Scientist: The target is NADH dehydrogenase subunit E from Rhodobacterales: MRKTMMMAVFMMGLAAPVAANPPLRDVQQIDDALYTVGLANEIRRKCPDISARFFKAISYLRALEDQARELGYSEAEIKAHLESDTEKKRLRARAADEMKAAGYKQNKQGYCALGRAEIAQKTEIGALLRVSR

The starting minibinder is: MSAEEKLKVLDYLDAFLPPALAELFRMMKEKARKGELTEKTADEYIEMLMQMVEAADSDPEKFKRLYDKLYKMLQ

Modelled complex:
């Protein structure tokens, strides 16, 4: 039931030995990439006029997992991080703060306006979305 | 995106789908293997799969309607 598109699509079953690496939330390239995917998913969920480019989003996540493995993180560490409700809430809070700072209301209209702007400006977030009209 | 690349993406997704959707997903892979599945069409089908996952326990009428619709589209 709580198998949201983000959880269902982005859940990853990876395992590897744990090392004394910093937490993945402190690895900027990983955290920014998860923020990008997470905000795109929030836009898709909140704005009916915008849909996801799921193949691009899945490919983006696969590349992110490869990057984390290359940095020495175990599959178990990567899976736990991607599935973590605490980390998802933190990234959603960052999204809410940045939307507020940019002047977007945190409602359907604001998410649609943000999504259209990201698509028009060809940002990394916009590259994962399309206007479905 | 090549048929092989599309299959890799679909295989990645398959690990996260409930068994109730396995037949629909098998049909999607077959279309991808035959070169009959564009990225845009696959995105539309995956959205329907996600809506079915969300509806599975809360809205069985919507689940059935989407299942039958996607099944027919994949024939």
């Amino acid at each position: 039931m709580r198998k949201t598109m983000m959880m269902a699509v982005f859940m990853m079953g990876l395992a590897a030995p744990v090392a004394a690496n910093p937490p993945l939330r402190d690895v900027q390239q990983i955290d920014d990439a998860l923020y990008t995917v997470g905000l795109a998913n929030e836009i898709r969920r909140k704005c009916p006029d915008i849909s996801a480019r799921f193949f691009k989003a899945i490919s983006y996540l696969r590349a992110l997992e490869d990057q984390a493995r290359e940095l020495g993180y175990s599959e178990a560490e990567i899976k736990a991080h991607l599935e973590s409700d605490t980390e998802k809430k933190r990234l959603r809070a960052r999204a809410a703060d940045e939307m507020k700072a940019a002047g977007y209301k945190q409602n359907k209209q604001g998410y649609c306006a943000l999504g259209r702007a990201e698509i028009a400006q060809k940002t990394e977030i916009g590259a994962l979305l399309r206007v479905s009209r | 995106m090549s048929a092989e690349e599309k299959l890799k993406v679909l295989d990645y997704l398959d690990a996260f789908l409930p068994p109730a959707l396995a037949e629909l997903f098998r049909m999607m892979k077959e279309k991808a293997r035959k070169g009959e599945l564009t990225e845009k069409t696959a995105d539309e089908y995956i959205e329907m799969l996600m809506q079915m996952v969300e509806a599975a326990d809360s809205d069985p009428e919507k689940f059935k309607r989407l299942y039958d619709k996607l099944y027919k589209m994949l024939q």

Every structure and binding outcome here comes from computation rather than experiment.

The first trial puts lysine in place of the binder's Glu39, which rests against the target's Phe55 from helix 3. Is this variant predicted to bind more strongly?

Colleague: No, it is predicted to bind far more weakly, with no reliable pose. Reversing the charge probably clashes with this arginine-rich face of the target.

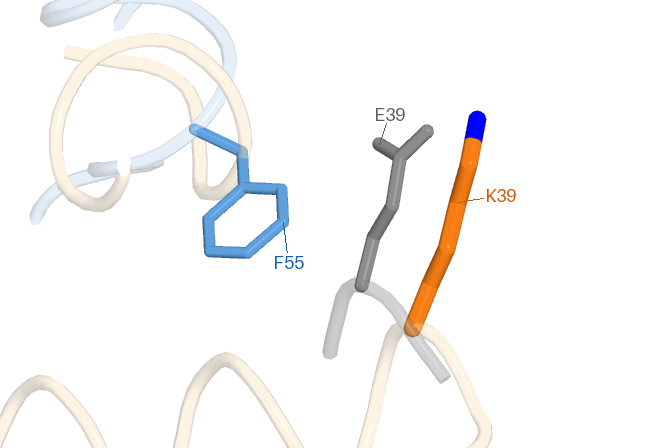
Lysine (orange) in place of Glu39 (gray), overlaid on the earlier pose, with the target's Phe55 (blue). In every panel, a dashed line is a polar contact in that particular model; a bond that most other predictions lack is treated as absent in the text.

Scientist: The binder's Phe63, in helix 4, has no consistent target contact. With valine in its place, would you expect a stronger or weaker binder?

Colleague: Much stronger, by prediction, making this the best design so far. Valine makes no consistent contact either, though the binder's Glu47 gains packing against the target's Arg44. The effect is presumably indirect.

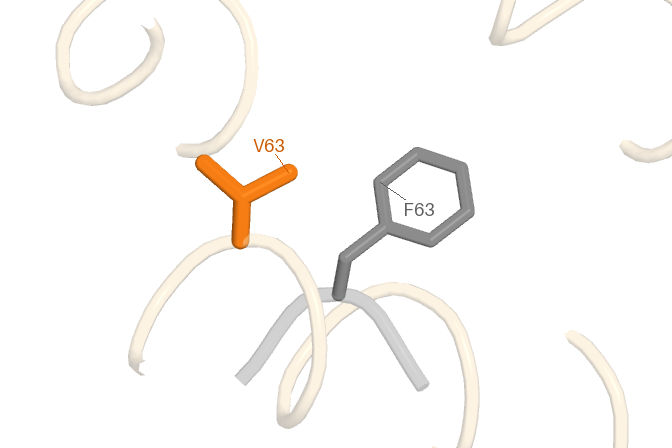
Valine in place of Phe63, with no target residue close enough to draw.

Scientist: Keeping Val63, characterise the outcome of valine in place of Leu49, a helix 3 residue without steady target contact.

Colleague: Predicted binding is severely impaired, and the binder's placement becomes uncertain. Interface contacts don't explain this; leucine may support the binder's own fold.

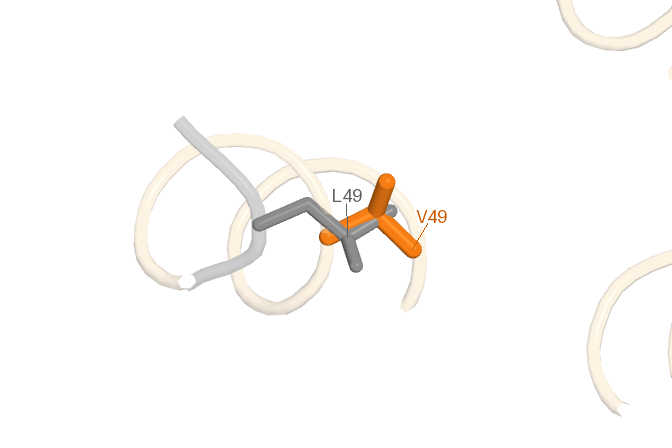
Valine in place of Leu49, with no target residue near enough to show.

Scientist: Val9, in helix 1, sits against the target's Phe55 and Ile58. True or false: phenylalanine in its place changes binding very little.

Colleague: False; modelled binding deteriorates sharply, leaving no dependable pose. A rigid, bulky ring may not fit there.

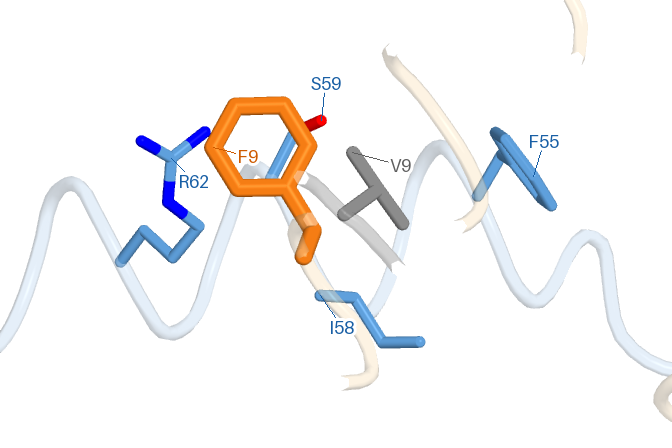
Phenylalanine in place of Val9, overlaid on the earlier pose, with the target's Phe55, Ile58, Ser59 and Arg62.

Scientist: Ala42, in helix 3, also touches the target's Phe55. How would lysine in its place change engagement?

Colleague: It greatly weakens predicted engagement, and no convincing complex forms. A long, charged side chain probably crowds the space that receives the target's ring.

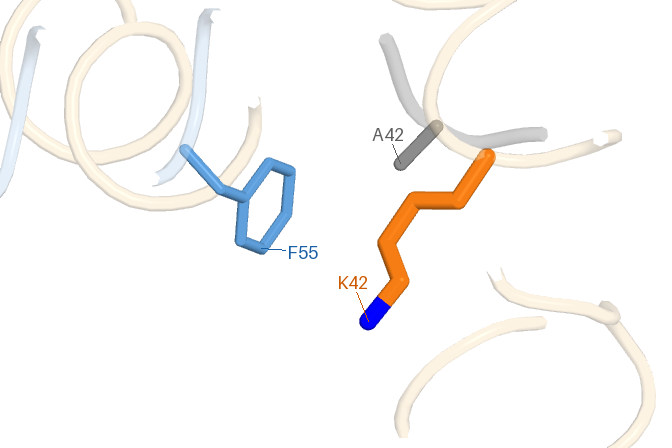
Lysine in place of Ala42, overlaid on the earlier pose, with the target's Phe55.

Scientist: Lysine in place of Glu39 comes up again, now alongside Val63, with the glutamate still against the target's Phe55. Is it predicted to bind more strongly?

Colleague: No, predicted binding is again far weaker, without a reliable pose. The target's nearby Arg53, Lys56 and Arg130 plausibly repel the lysine.

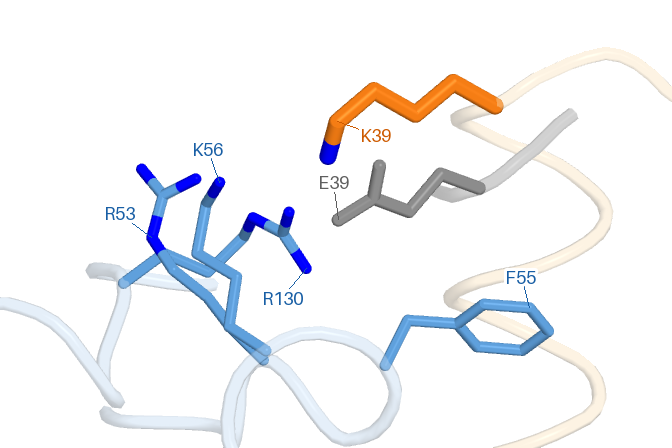
Lysine in place of Glu39, overlaid on the earlier pose, with the target's Arg53, Phe55, Lys56 and Arg130.

Scientist: Phe16, in helix 1, only grazes the target's Glu83. Would arginine in its place give a stronger or weaker binder?

Colleague: A far stronger one in the predictions, and it becomes the best design so far. Arg16 forms a salt bridge with the target's Glu65. That pairing seems to outweigh two side effects: the binder's Lys8 now lies against the target's like-charged Arg62, and the binder's Tyr12 leaves the target's Leu61.

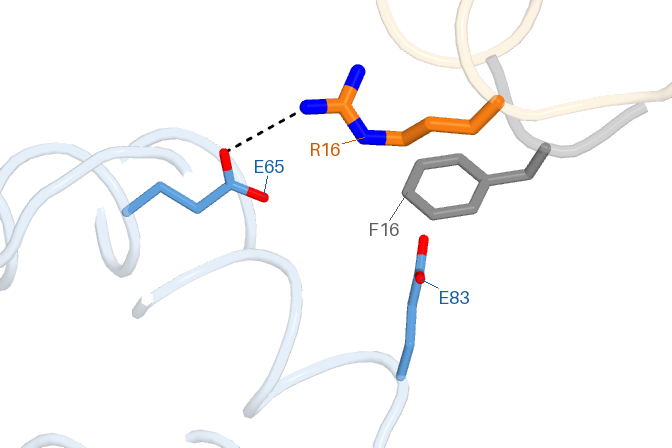
Arginine in place of Phe16, with the target's Glu65 and Glu83.

Scientist: Val63 and Arg16 carry forward. True or false: serine in place of Val9, which still touches the target's Phe55 and Ile58, changes binding very little.

Colleague: False; computed binding falls steeply, and the pose is uncertain. Serine is probably too small and polar to cover those hydrophobic residues.

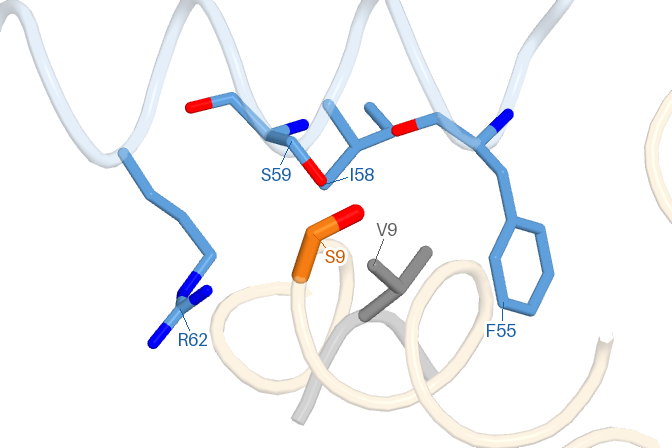
Serine in place of Val9, overlaid on the earlier pose, with the target's Phe55, Ile58, Ser59 and Arg62.

Scientist: Tyr12, in helix 1, lies across the target's Ile58, Arg62 and Glu65, hydrogen bonding to that glutamate. How would lysine in its place change engagement?

Colleague: It is predicted to weaken engagement greatly. Lysine finds no stable partner and the binder shifts, separating its Lys8 from the target's Arg62 and its Leu13 from the target's Ile58. The tyrosine's ring and hydroxyl likely anchor this helix.

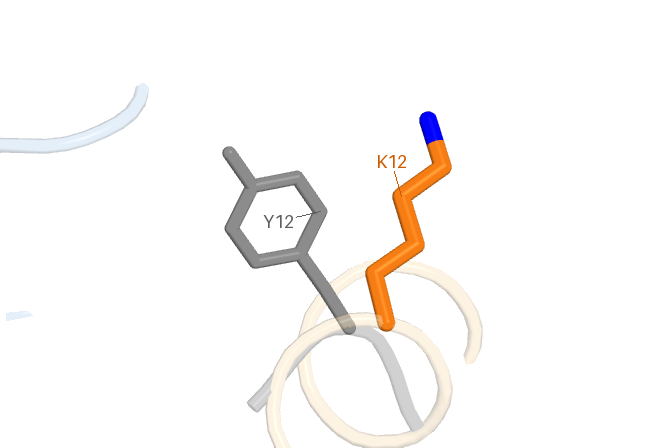
Lysine in place of Tyr12, with the old binder overlaid on the new pose and no target residue close enough to draw.

Scientist: Glu54, in helix 3, forms salt bridges with the target's Arg44 and Arg45 and leans on the latter. Is tyrosine in its place predicted to bind more strongly?

Colleague: No, it is expected to bind more weakly. Tyrosine only brushes Arg45, and the binder's Glu47 loses its packing against Arg44. The lost charge pairing is the likely cost.

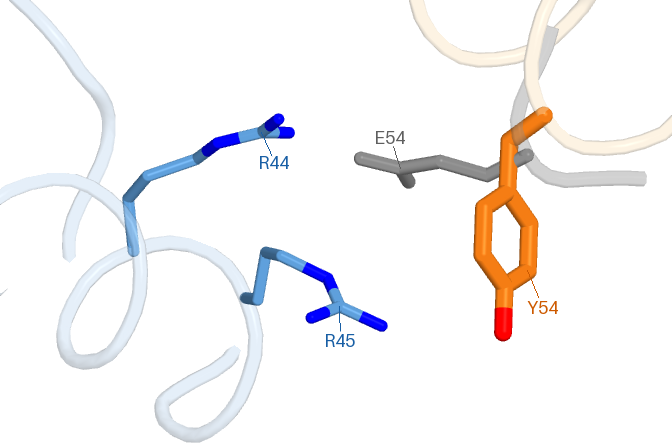
Tyrosine in place of Glu54, with the target's Arg44 and Arg45.

Scientist: Asp43, in helix 3, touches the target's Arg53 and Phe54, hydrogen bonds to its backbone at Phe54 and Phe55, and forms a salt bridge with its Arg130. Would asparagine in its place give a stronger or weaker binder?

Colleague: Much weaker, as modelled. Asparagine keeps only the packing and backbone bond with Phe54. Since the shapes are so similar, the negative charge probably matters most.

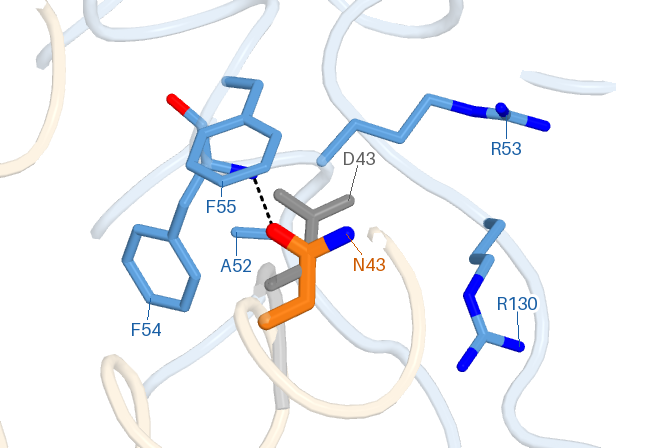
Asparagine in place of Asp43, with the target's Arg53, Phe54, Phe55 and Arg130.

Scientist: Characterise the outcome of tryptophan in place of Arg16, the salt-bridge partner of the target's Glu65.

Colleague: Predicted binding is badly impaired, with no trustworthy pose. Like the earlier phenylalanine, tryptophan offers no charge to pair with, suggesting that aromatic bulk cannot do arginine's job here.

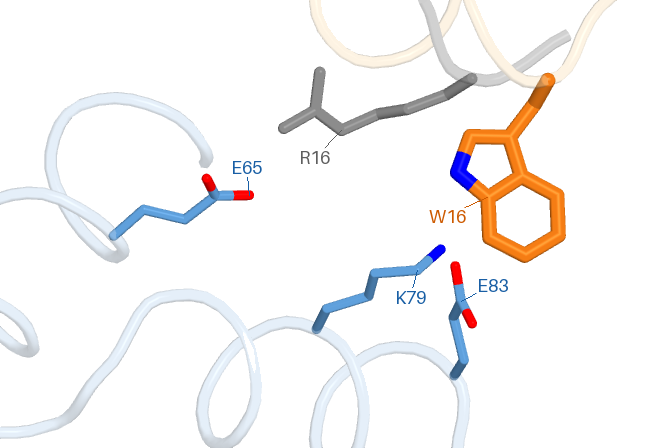
Tryptophan in place of Arg16, overlaid on the earlier pose, with the target's Glu65, Lys79 and Glu83.

Scientist: Glu47, in helix 3, contacts the target's Phe54 and Arg44, forming a salt bridge with the latter. How would arginine in its place change engagement?

Colleague: It weakens modelled engagement. Arginine still reaches Phe54 but loses Arg44, presumably because attraction turns into repulsion.

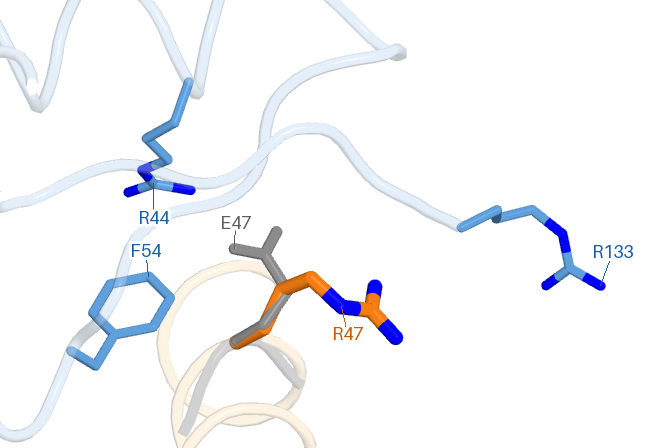
Arginine in place of Glu47, with the target's Arg44, Phe54 and Arg133.

Scientist: True or false: serine in place of Glu54, which pairs with the target's Arg44 and Arg45, changes binding very little.

Colleague: False; predicted binding deteriorates. Serine makes no lasting contact, and the binder's Glu47 again loses packing against Arg44. Large and small neutral replacements both falling short points to charge.

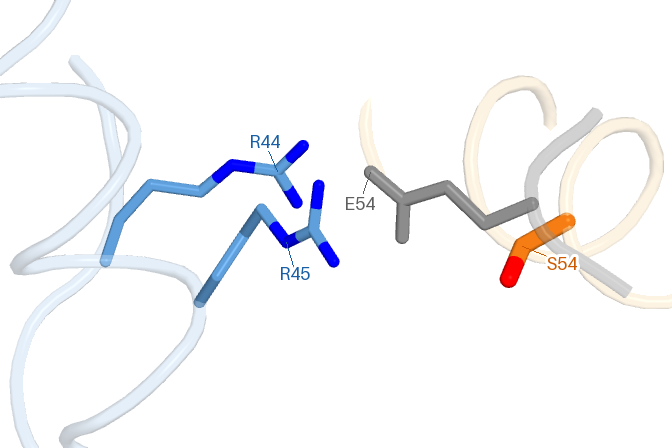
Serine in place of Glu54, with the target's Arg44 and Arg45.

Scientist: How would leucine in place of Glu47, beside the target's Arg44 and Phe54, change engagement?

Colleague: It weakens computed engagement. Leucine retains only the Phe54 contact, so losing the salt bridge appears costly even without added repulsion.

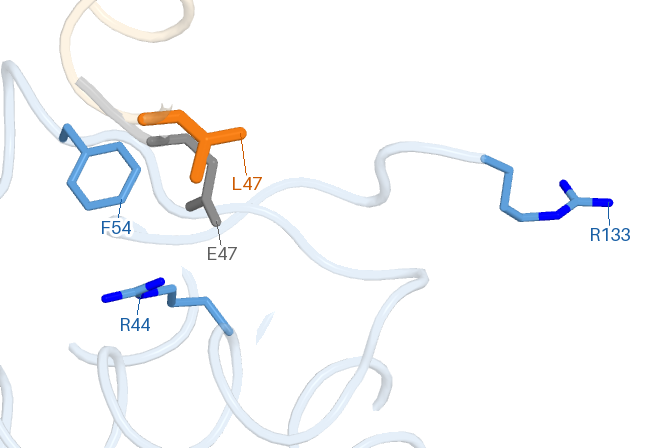
Leucine in place of Glu47, with the target's Arg44, Phe54 and Arg133.

Scientist: Consider glycine in place of Ala42, whose methyl group meets the target's Phe55. Is that variant predicted to bind more strongly?

Colleague: Yes, predicted binding is stronger, and this becomes the best design so far. Glycine hardly contacts Phe55, so the contacts don't explain the gain. Given the lysine result, extra room for the ring may help.

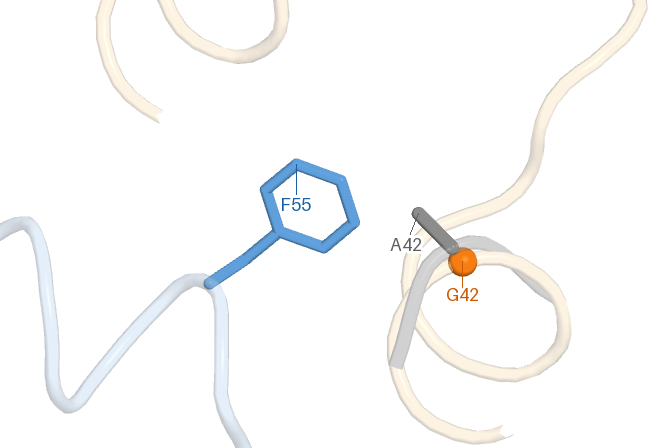
Glycine in place of Ala42, with the target's Phe55.

Scientist: Gly42 carries forward too. Would you expect stronger or weaker binding with leucine in place of Asp43, which holds the target's Arg130 and its backbone at Phe54 and Phe55?

Colleague: Far weaker, by prediction. Leucine touches the target's Arg53 and Phe54 but makes none of the polar bonds. The binder's Tyr12 regains the target's Leu61, but the target's Phe55 loses the binder's Leu10, its Arg44 loses the bridge to Glu47, and its Arg45 loses packing with Glu54. As with asparagine, the missing carboxylate seems responsible.

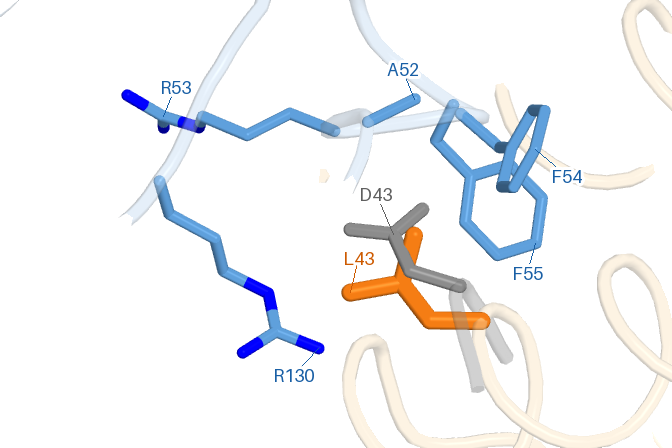
Leucine in place of Asp43, with the target's Arg53, Phe54, Phe55 and Arg130.

Scientist: Characterise the outcome of lysine in place of Val9, against the target's Phe55 and Ile58.

Colleague: Predicted binding is essentially unchanged, so valine stays. Lysine keeps both contacts and hydrogen bonds to the target's Ser59 and Phe55 backbone, while the binder's Lys8 leaves the target's Arg62. Its flexible hydrocarbon stem may supply the packing serine lacks without phenylalanine's rigid bulk.

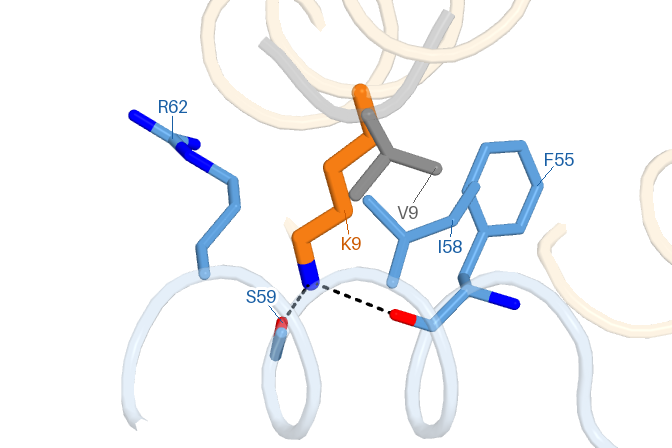
Lysine in place of Val9, with the target's Phe55, Ile58, Ser59 and Arg62.

Scientist: Which design is best overall?

Colleague: The one with three substitutions: valine in place of Phe63, arginine in place of Phe16 and glycine in place of Ala42. Its interface is confidently modelled, and it is predicted to bind far better than the start: MSAEEKLKVLDYLDARLPPALAELFRMMKEKARKGELTEKTGDEYIEMLMQMVEAADSDPEKVKRLYDKLYKMLQ

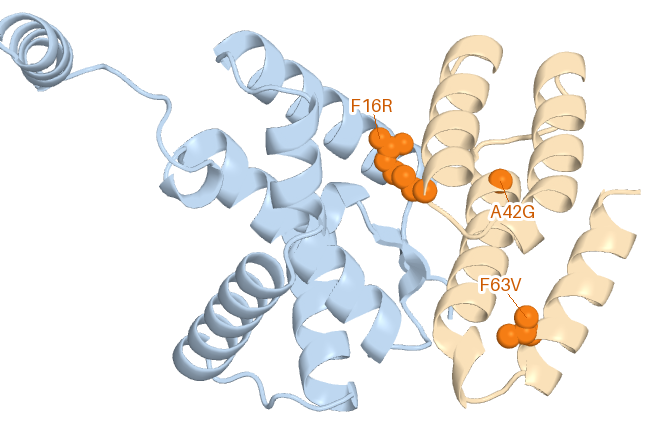
The final complex, with the target pale blue, the binder pale orange and side chains that differ from the start as orange spheres.

Scientist: What does this target want from a binder?

Colleague: The predictions favor an acidic helix 3: Asp43 for the target's backbone and Arg130, Glu47 for its Arg44, Glu54 for its Arg44 and Arg45, and Glu39 beside its Phe55. On helix 1, they favor Tyr12 and a positive Arg16, both engaging the target's Glu65.

The target's hydrophobic Phe54, Phe55 and Ile58 are covered by binder residues including Val9, Leu10, Leu13, Ile46 and Met50. There the predictions favor aliphatic packing at binder position 9 and minimal bulk at 42. Away from the contacts, they prefer valine at 63 and leucine at 49.

They disfavor neutralising or reversing those acids, lysine at 12 or 42, aromatic rings at 9 or 16, and a small polar side chain at 9.